Target, an ASCH domain-containing protein: MASEPPERGLLIREPYATYLVSGQKRWELRRYPTQVRGRVGIVSRRGWIGTAVLHEVLGPFTLEQLSRPEAQRLHRADPRFLHAYAKGQPLYVWVFTEPEAFETPVPLARPPGSMVWVRLREALPDRCHSPSSPSDEAATPQSPPADEWQ

Starting nanobody, numbered sequentially along the chain: AVQLQASGGGFVQPGGSLRLSCAASGFIFFINSMGWFRQAPGKEREFVSYIIIALVITYYADSVKGRFTISRDNSKNTVYLQMNSLRAEDTATYYCAKTYGKSYGSREPGADYWGQGTQVTVSS

The two are predicted to dock like this:
């Protein structure tokens, strides 16, 4: 971890990204499952703010199930945001463990495209990569994917 | 490493009851889900029941609904399967598993870690 960043970072809206790296949030809500497992970076508007282990995927769940206090305590989603995000569809829970928050966020160049995942080595400033890192592409403004309501 | 230790199987007459236990370690119990599957000789392993541990949301295969009850004890990191009104067709090796959610619309979980089996035999 200390000498090499995780391969990919998960884009999460604030304050949920901060809750996740602090351990206040254990359940990240998404419209789709994922096969990704293991330690990933956590990325928000603040940059790369920490890491956590994507341990498992549960679900799908109805909004009613996720509105129970036991679920609220784990996912920490604002109820109005959750309602708008789900749009009547069930959601998956991505279970996170072993959170690590950085004292200071690491700046990232935002890659072009709509992304759930960021490839961290490509998004870091070039002096944070190996000495032979290729030049990073210039950022092009892009809309986030439909799951921006995380 | 994830370890799942199933116990509680045995021989029982039709109409009888057994309680299976599955002690879990190597992962945070409370925030995950777990379940039971079974396999009779010559048959495919089939879903029996699973539980979303934090929410106590339970799911059952149609063949066991009303007869089996899944539960958990957070203090012991243990999941239970109470099996009542047992029938000969319930004879199988029962496996506990750490489960995960499949694609949208699926009512059965997947399983990525399995315990050793415990034999349940229902016979007169």
């Amino acid at each position: 971890m200390a000498s090499e960043p995780p391969e990919r970072g998960l884009l999460i809206r604030e304050p949920y990204a901060t809750y996740l790296v602090s351990g206040q949030k254990r359940w990240e809500l998404r419209r789709y499952p994922t096969q990704v497992r293991g330690r990933v970076g956590i990325v928000s508007r603040r940059g790369w703010i920490g890491t956590a282990v994507l341990h498992e995927v549960l679900g799908p769940f109805t909004l009613e199930q996720l509105s129970r206090p036991e679920a609220q305590r784990l996912h920490r989603a604002d109820p109005r945001f959750l309602h708008a995000y789900a749009k009547g569809q069930p959601l998956y829970v991505w279970v996170f463990t072993e959170p690590e928050a950085f004292e200071t966020p690491v700046p990232l160049a935002r890659p072009p495209g709509s992304m759930v995942w960021v490839r961290l080595r490509e998004a870091l400033p070039d002096r944070c990569h190996s000495p032979s890192s290729p030049s990073d592409e210039a950022a092009t403004p892009q809309s986030p994917p439909a799951d921006e309501w995380q | 490493a994830v370890q799942l230790q199933a116990s509680g199987g045995g021989f029982v007459q039709p109409g009888g009851s057994l309680r299976l236990s599955c002690a879990a370690s190597g992962f945070i119990f409370f925030i995950n889900s777990m379940g039971w599957f079974r396999q009779a000789p010559g048959k495919e392993r089939e879903f029996v029941s699973y539980i979303i541990i934090a929410l106590v949301i339970t799911y059952y295969a149609d063949s066991v609904k009303g007869r089996f009850t899944i539960s958990r004890d957070n203090s012991k990191n243990t999941v239970y399967l109470q099996m009542n009104s047992l029938r000969a067709e319930d004879t199988a090796t029962y496996y506990c598993a750490k489960t995960y959610g499949k694609s949208y619309g699926s009512r059965e979980p997947g399983a990525d870690y399995w315990g050793q089996g415990t034999q349940v035999t229902v016979s007169s």

All structures and outcomes here are computed predictions, untested by experiment.

## Candidate 1

Is binding to the target preserved with I52V and Y104G?

Preserved and improved, the prediction says. In CDR2, the smaller Val52 still rests against the target's Phe61. In CDR3, Gly104 gives up the tyrosine's contacts with target Pro60, Pro90 and Tyr92, apart from a backbone hydrogen bond to Tyr92. The binder's Ser103 loses its own bond to that residue. These losses do not explain the gain, and this pair alone cannot show which edit is responsible. Both enter the working design.

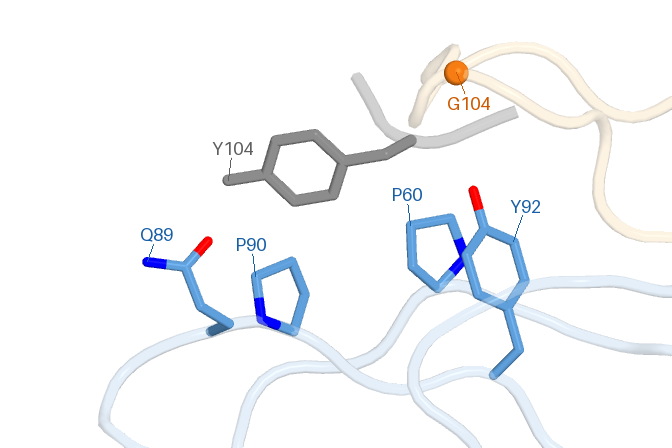
Y104G, with the old side chain in gray, the new residue in orange, and target Pro60, Gln89, Pro90 and Tyr92 in blue. Here and below, any dashes link polar atoms that lie close in one sampled model; a bond that most other predictions lack is treated as absent in the text.

## Candidate 2

What verdict would you give G101R with A111Y?

Strongly unfavourable; predicted binding drops sharply. In the working design's CDR3, Gly101 forms a backbone-to-backbone hydrogen bond with target Val57, while Ala111 makes no lasting contact. The variant cannot be placed reliably on the target. Arginine may crowd the closely paired backbones, but either edit could be at fault, and neither is kept.

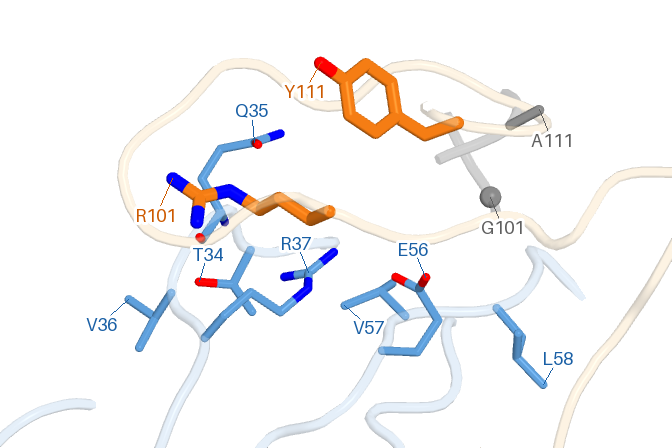
G101R and A111Y laid onto the working design's pose, with target Thr34 to Arg37 and Glu56 to Leu58.

## Candidate 3

What happens to binding if we go with I31A?

It is predicted to weaken. This CDR1 position keeps its backbone hydrogen bond to target Trp27, but alanine no longer reaches target Val95. Contacts also shift elsewhere, and binder Lys102 loses its backbone bond to target Tyr92. Reduced hydrophobic packing may contribute in this setting. Ile31 stays.

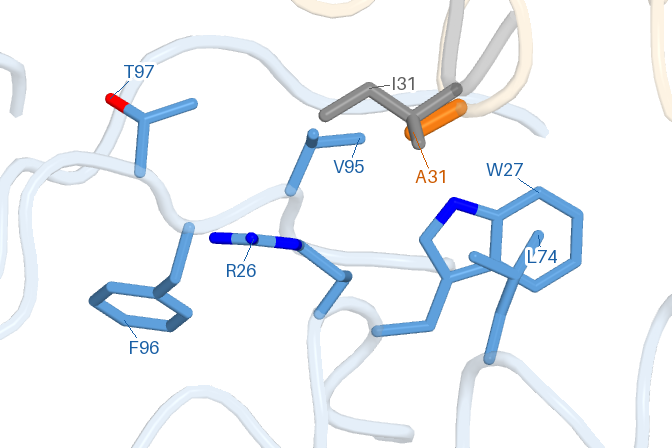
I31A among target Arg26, Trp27, Leu74 and Val95.

## Candidate 4

Does binding survive V52F together with Y59K?

No, it is greatly reduced in the prediction. Beforehand, CDR2's Val52 meets target Phe61, and its neighbour Tyr59 only grazes target Pro60, Phe61 and Gln65. Afterwards, no dependable binding arrangement emerges. The ring may be too bulky, or the charge poorly suited to a largely nonpolar patch; the effects cannot be separated. Both edits are dropped.

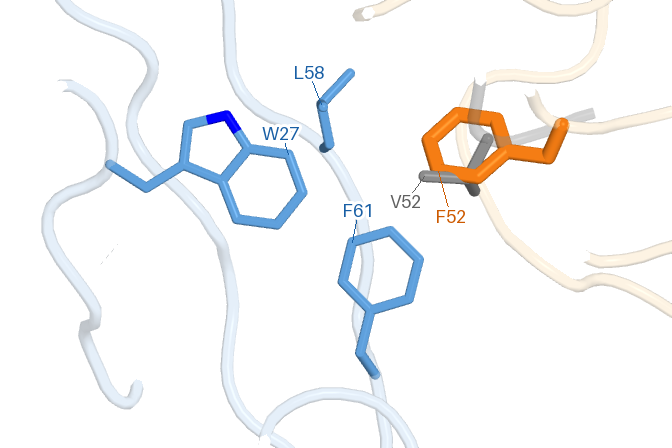
V52F beside target Trp27, Leu58 and Phe61.

## Candidate 5

How would you judge V52L with G105V?

Unfavourable; modelled binding goes down. Leu52 retains the contact with target Phe61 and adds one with Trp27. In CDR3, Gly105 brushes target Pro60 and Tyr92, whereas Val105 has no consistent partner. Valine may restrict the loop's backbone, or leucine may fit less comfortably despite its extra reach. The working design is unchanged.

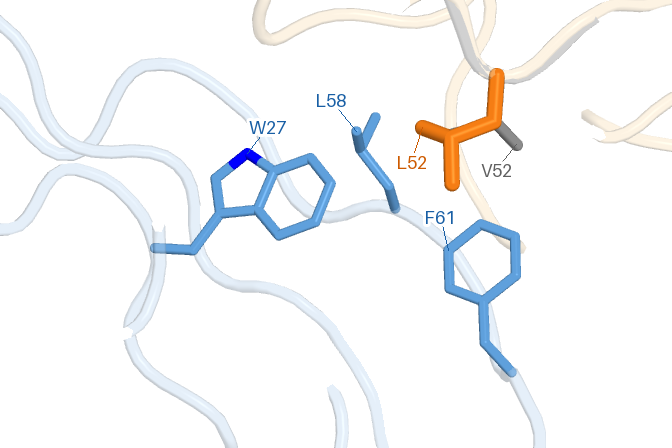
V52L beside target Trp27, Leu58 and Phe61.

## Candidate 6

What does V52I do to binding?

Very little; the prediction is roughly unchanged. Both branched side chains lie against target Phe61, with some rearrangement of other CDR2 contacts. Since this reverses just one edit from the first candidate, it points to Y104G as the likely source of that gain. Val52 remains.

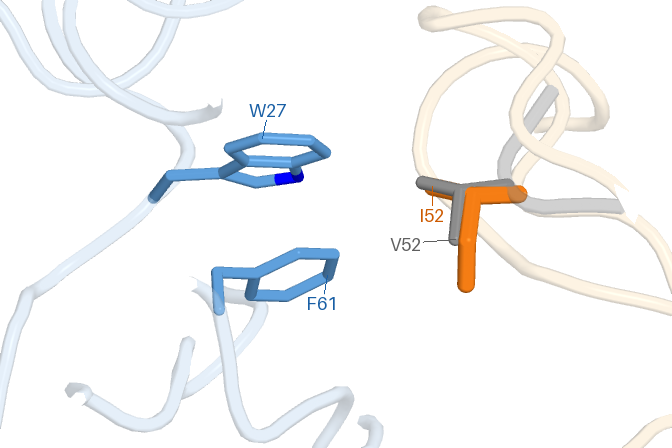
V52I next to target Trp27 and Phe61.

## Candidate 7

Is binding preserved in the G101L variant?

No, it is predicted to be far weaker. Leu101 keeps the backbone bond to target Val57 and adds packing against Val57, Leu58, Gly59 and Tyr92. Meanwhile, binder Lys102 loses its bond to target Tyr92, and CDR2 contacts shift. Accommodating leucine may disturb this particular design, though the contacts hardly explain so large a fall. Gly101 stays.

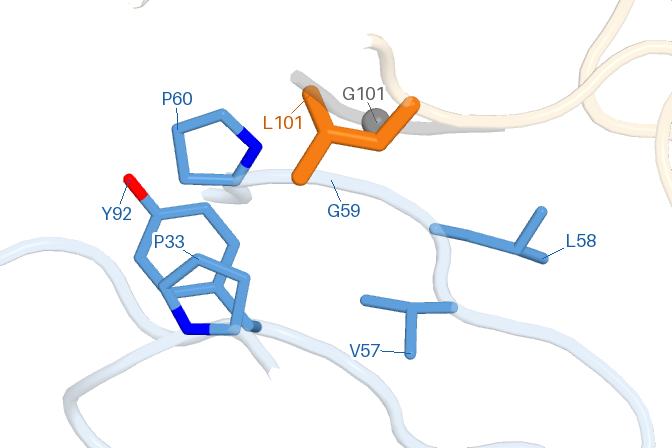
G101L with target Pro33, Val57 to Pro60, and Tyr92.

## Candidate 8

What is your verdict on G101M?

Very unfavourable; computed binding falls steeply. Methionine is more flexible than leucine, yet the variant yields no trustworthy complex, leaving the fate of the bond to target Val57 unknown. A side chain here again seems hard for this design to accommodate, and the edit is set aside.

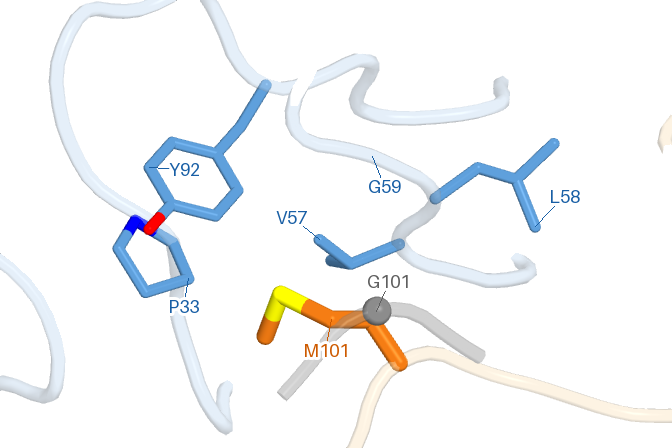
G101M with target Pro33, Val57 to Gly59, and Tyr92.

## Candidate 9

What happens to binding with D112A?

It gets weaker in the prediction. CDR3's Asp112 lies near the target's Glu56, so alanine removes a pairing of negative charges while making no stable contact itself. That might have been expected to help, and the contacts do not explain the loss. Asp112, which perhaps supports the loop's shape, is retained.

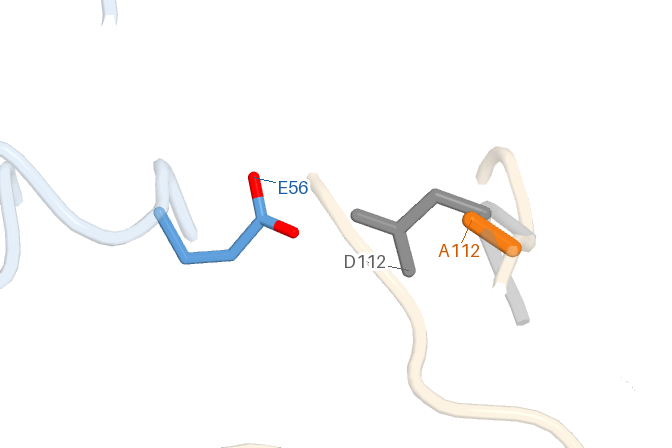
D112A near target Glu56.

## Candidate 10

Does binding hold up with Y100K and S103N?

No, predicted binding is much reduced. In the working design's CDR3, Tyr100 leans on target Glu56 and Ser103 on target Pro33. Lysine could in principle pair with the glutamate, but the variant finds no convincing position on the target. Losing the aromatic surface may matter, although the asparagine could also be responsible. Neither edit is carried forward.

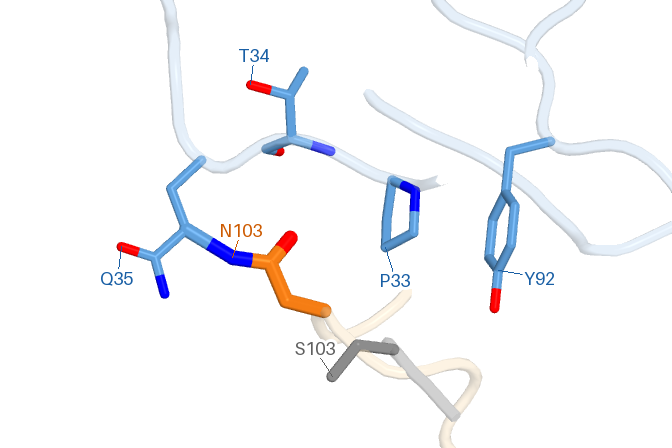
S103N with target Pro33, Thr34, Gln35 and Tyr92.

## Candidate 11

How would you rate G101I for binding?

Highly unfavourable; expected binding is far lower. Where glycine bonds to the backbone of target Val57, isoleucine gives no reliable structure to inspect. Its branching close to the main chain may hinder the local shape that glycine adopts easily. The working design keeps Gly101.

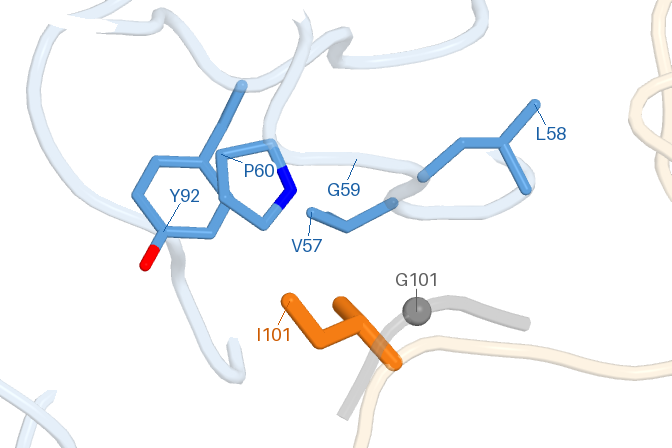
G101I with target Val57 to Pro60 and Tyr92.

## Candidate 12

What happens to binding if we choose F30Y?

It is predicted to improve. In CDR1, both Phe30 and Tyr30 sit against target Leu74, an aromatic ring on a hydrophobic side chain. The added hydroxyl may suit a partly exposed site, but no new hydrogen bond appears to account for the gain. F30Y joins the working design.

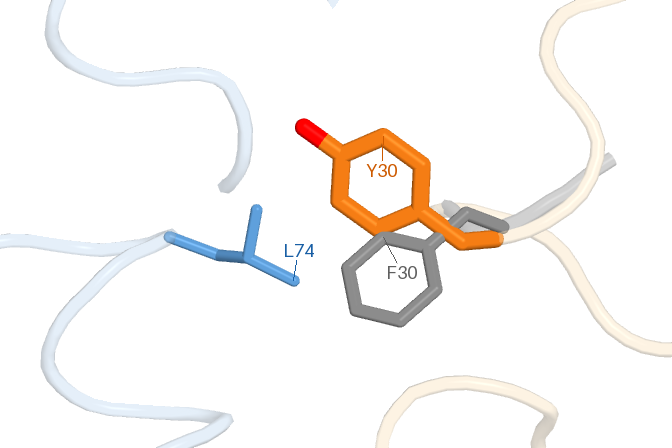
F30Y beside target Leu74.

## Candidate 13

Is binding preserved when I31A and G101L are combined?

Yes, essentially preserved in the prediction. Ala31 loses packing against target Leu74 and Val95 but keeps its backbone bond to Trp27. Leu101 holds the bond to target Val57 and again gains contacts with Val57 to Gly59 and Tyr92.

Each edit alone does harm in the earlier background, so their effects appear to depend on context. Binder Lys102 loses no bond this time, but whether Tyr30 or the pairing makes the difference is unresolved. With no gain, neither edit is adopted.

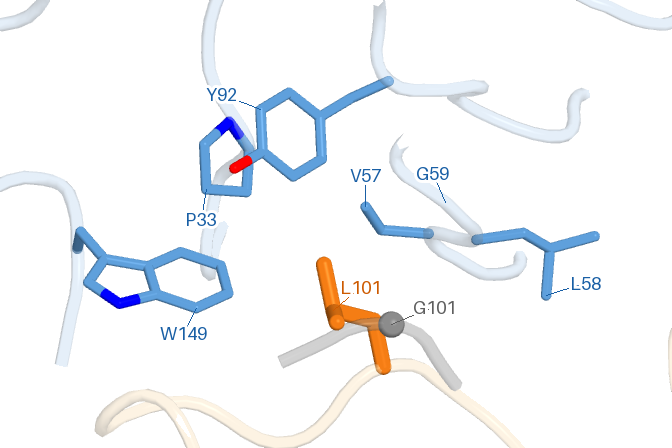
G101L with target Pro33, Val57 to Gly59, Tyr92 and Trp149.

## Candidate 14

What verdict would you give G104Y?

Unfavourable; modelled binding declines. Gly104 now only skims target Tyr92, whereas tyrosine nestles against it and forms a backbone hydrogen bond. The extra contacts do not explain the result, but it agrees with the first candidate, suggesting that CDR3 benefits from glycine's freedom or small size here. Gly104 stays.

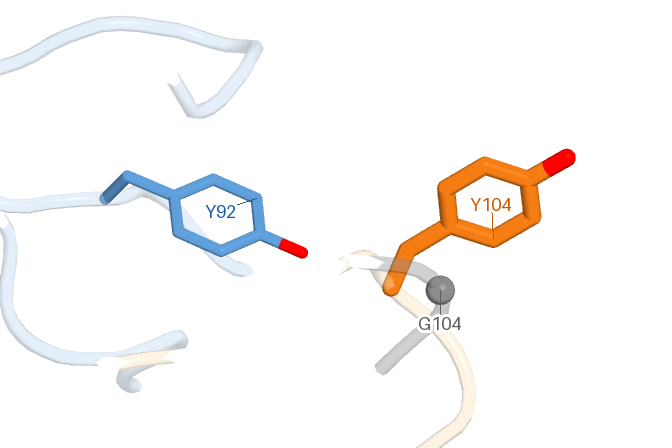
G104Y beside target Tyr92.

## Candidate 15

What becomes of binding with L55M?

It improves, according to the prediction. CDR2's Leu55 touches target Trp27, Glu70 and Ala71 and has a backbone hydrogen bond to Arg68. Met55 trades the contact with target Glu70 for Phe61 and Gln65, keeping the rest. Its longer, unbranched side chain probably fits better against the two aromatic rings. L55M is kept.

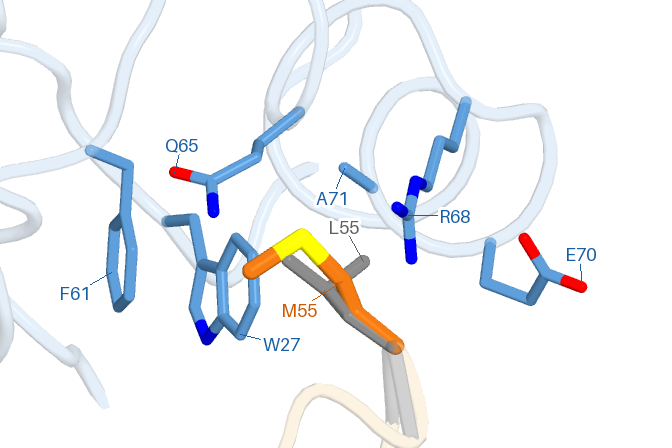
L55M among target Trp27, Phe61, Gln65, Arg68, Glu70 and Ala71.

## What this target wants

The best design overall is candidate 15, which carries F30Y, I52V, L55M and Y104G and is predicted to bind far better than the start.

Its sequence: AVQLQASGGGFVQPGGSLRLSCAASGFIFYINSMGWFRQAPGKEREFVSYIVIAMVITYYADSVKGRFTISRDNSKNTVYLQMNSLRAEDTATYYCAKTYGKSGGSREPGADYWGQGTQVTVSS

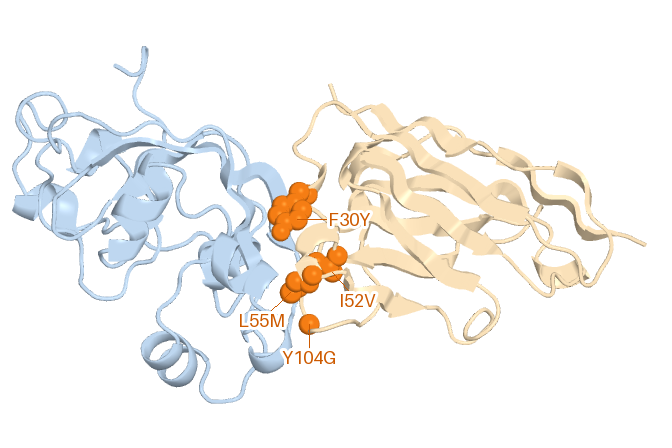
The final complex, with the target in pale blue, the binder in pale orange, and side chains that differ from the start as orange spheres.

The predictions favour hydrophobic packing from CDR1 and CDR2. In CDR1, that means tyrosine at 30 against target Leu74, and isoleucine at 31 against target Arg26, Leu74 and Val95, with a backbone bond to Trp27. In CDR2, it means valine or isoleucine at 52 against target Phe61, and a flexible methionine at 55 reaching both Trp27 and Phe61.

In CDR3, they favour glycine at 101, bonded to the backbone of target Val57, and glycine at 104, with binder Lys102 and Gly105 making backbone bonds to target Tyr92. Binder Lys98, never varied, forms a hydrogen bond with target His55 and a salt bridge with Glu56, which also meets the binder's aromatic Tyr100.

They discourage alanine at 112, despite the like charge near Asp112, and tyrosine at 104. Bulk at 101 and alanine at 31 are also best avoided, being tolerated in only one combination. Leucine or phenylalanine at 52 and lysine at 100 are suspect, though each is tested only alongside another edit. On this surface, more contacts do not reliably mean stronger predicted binding.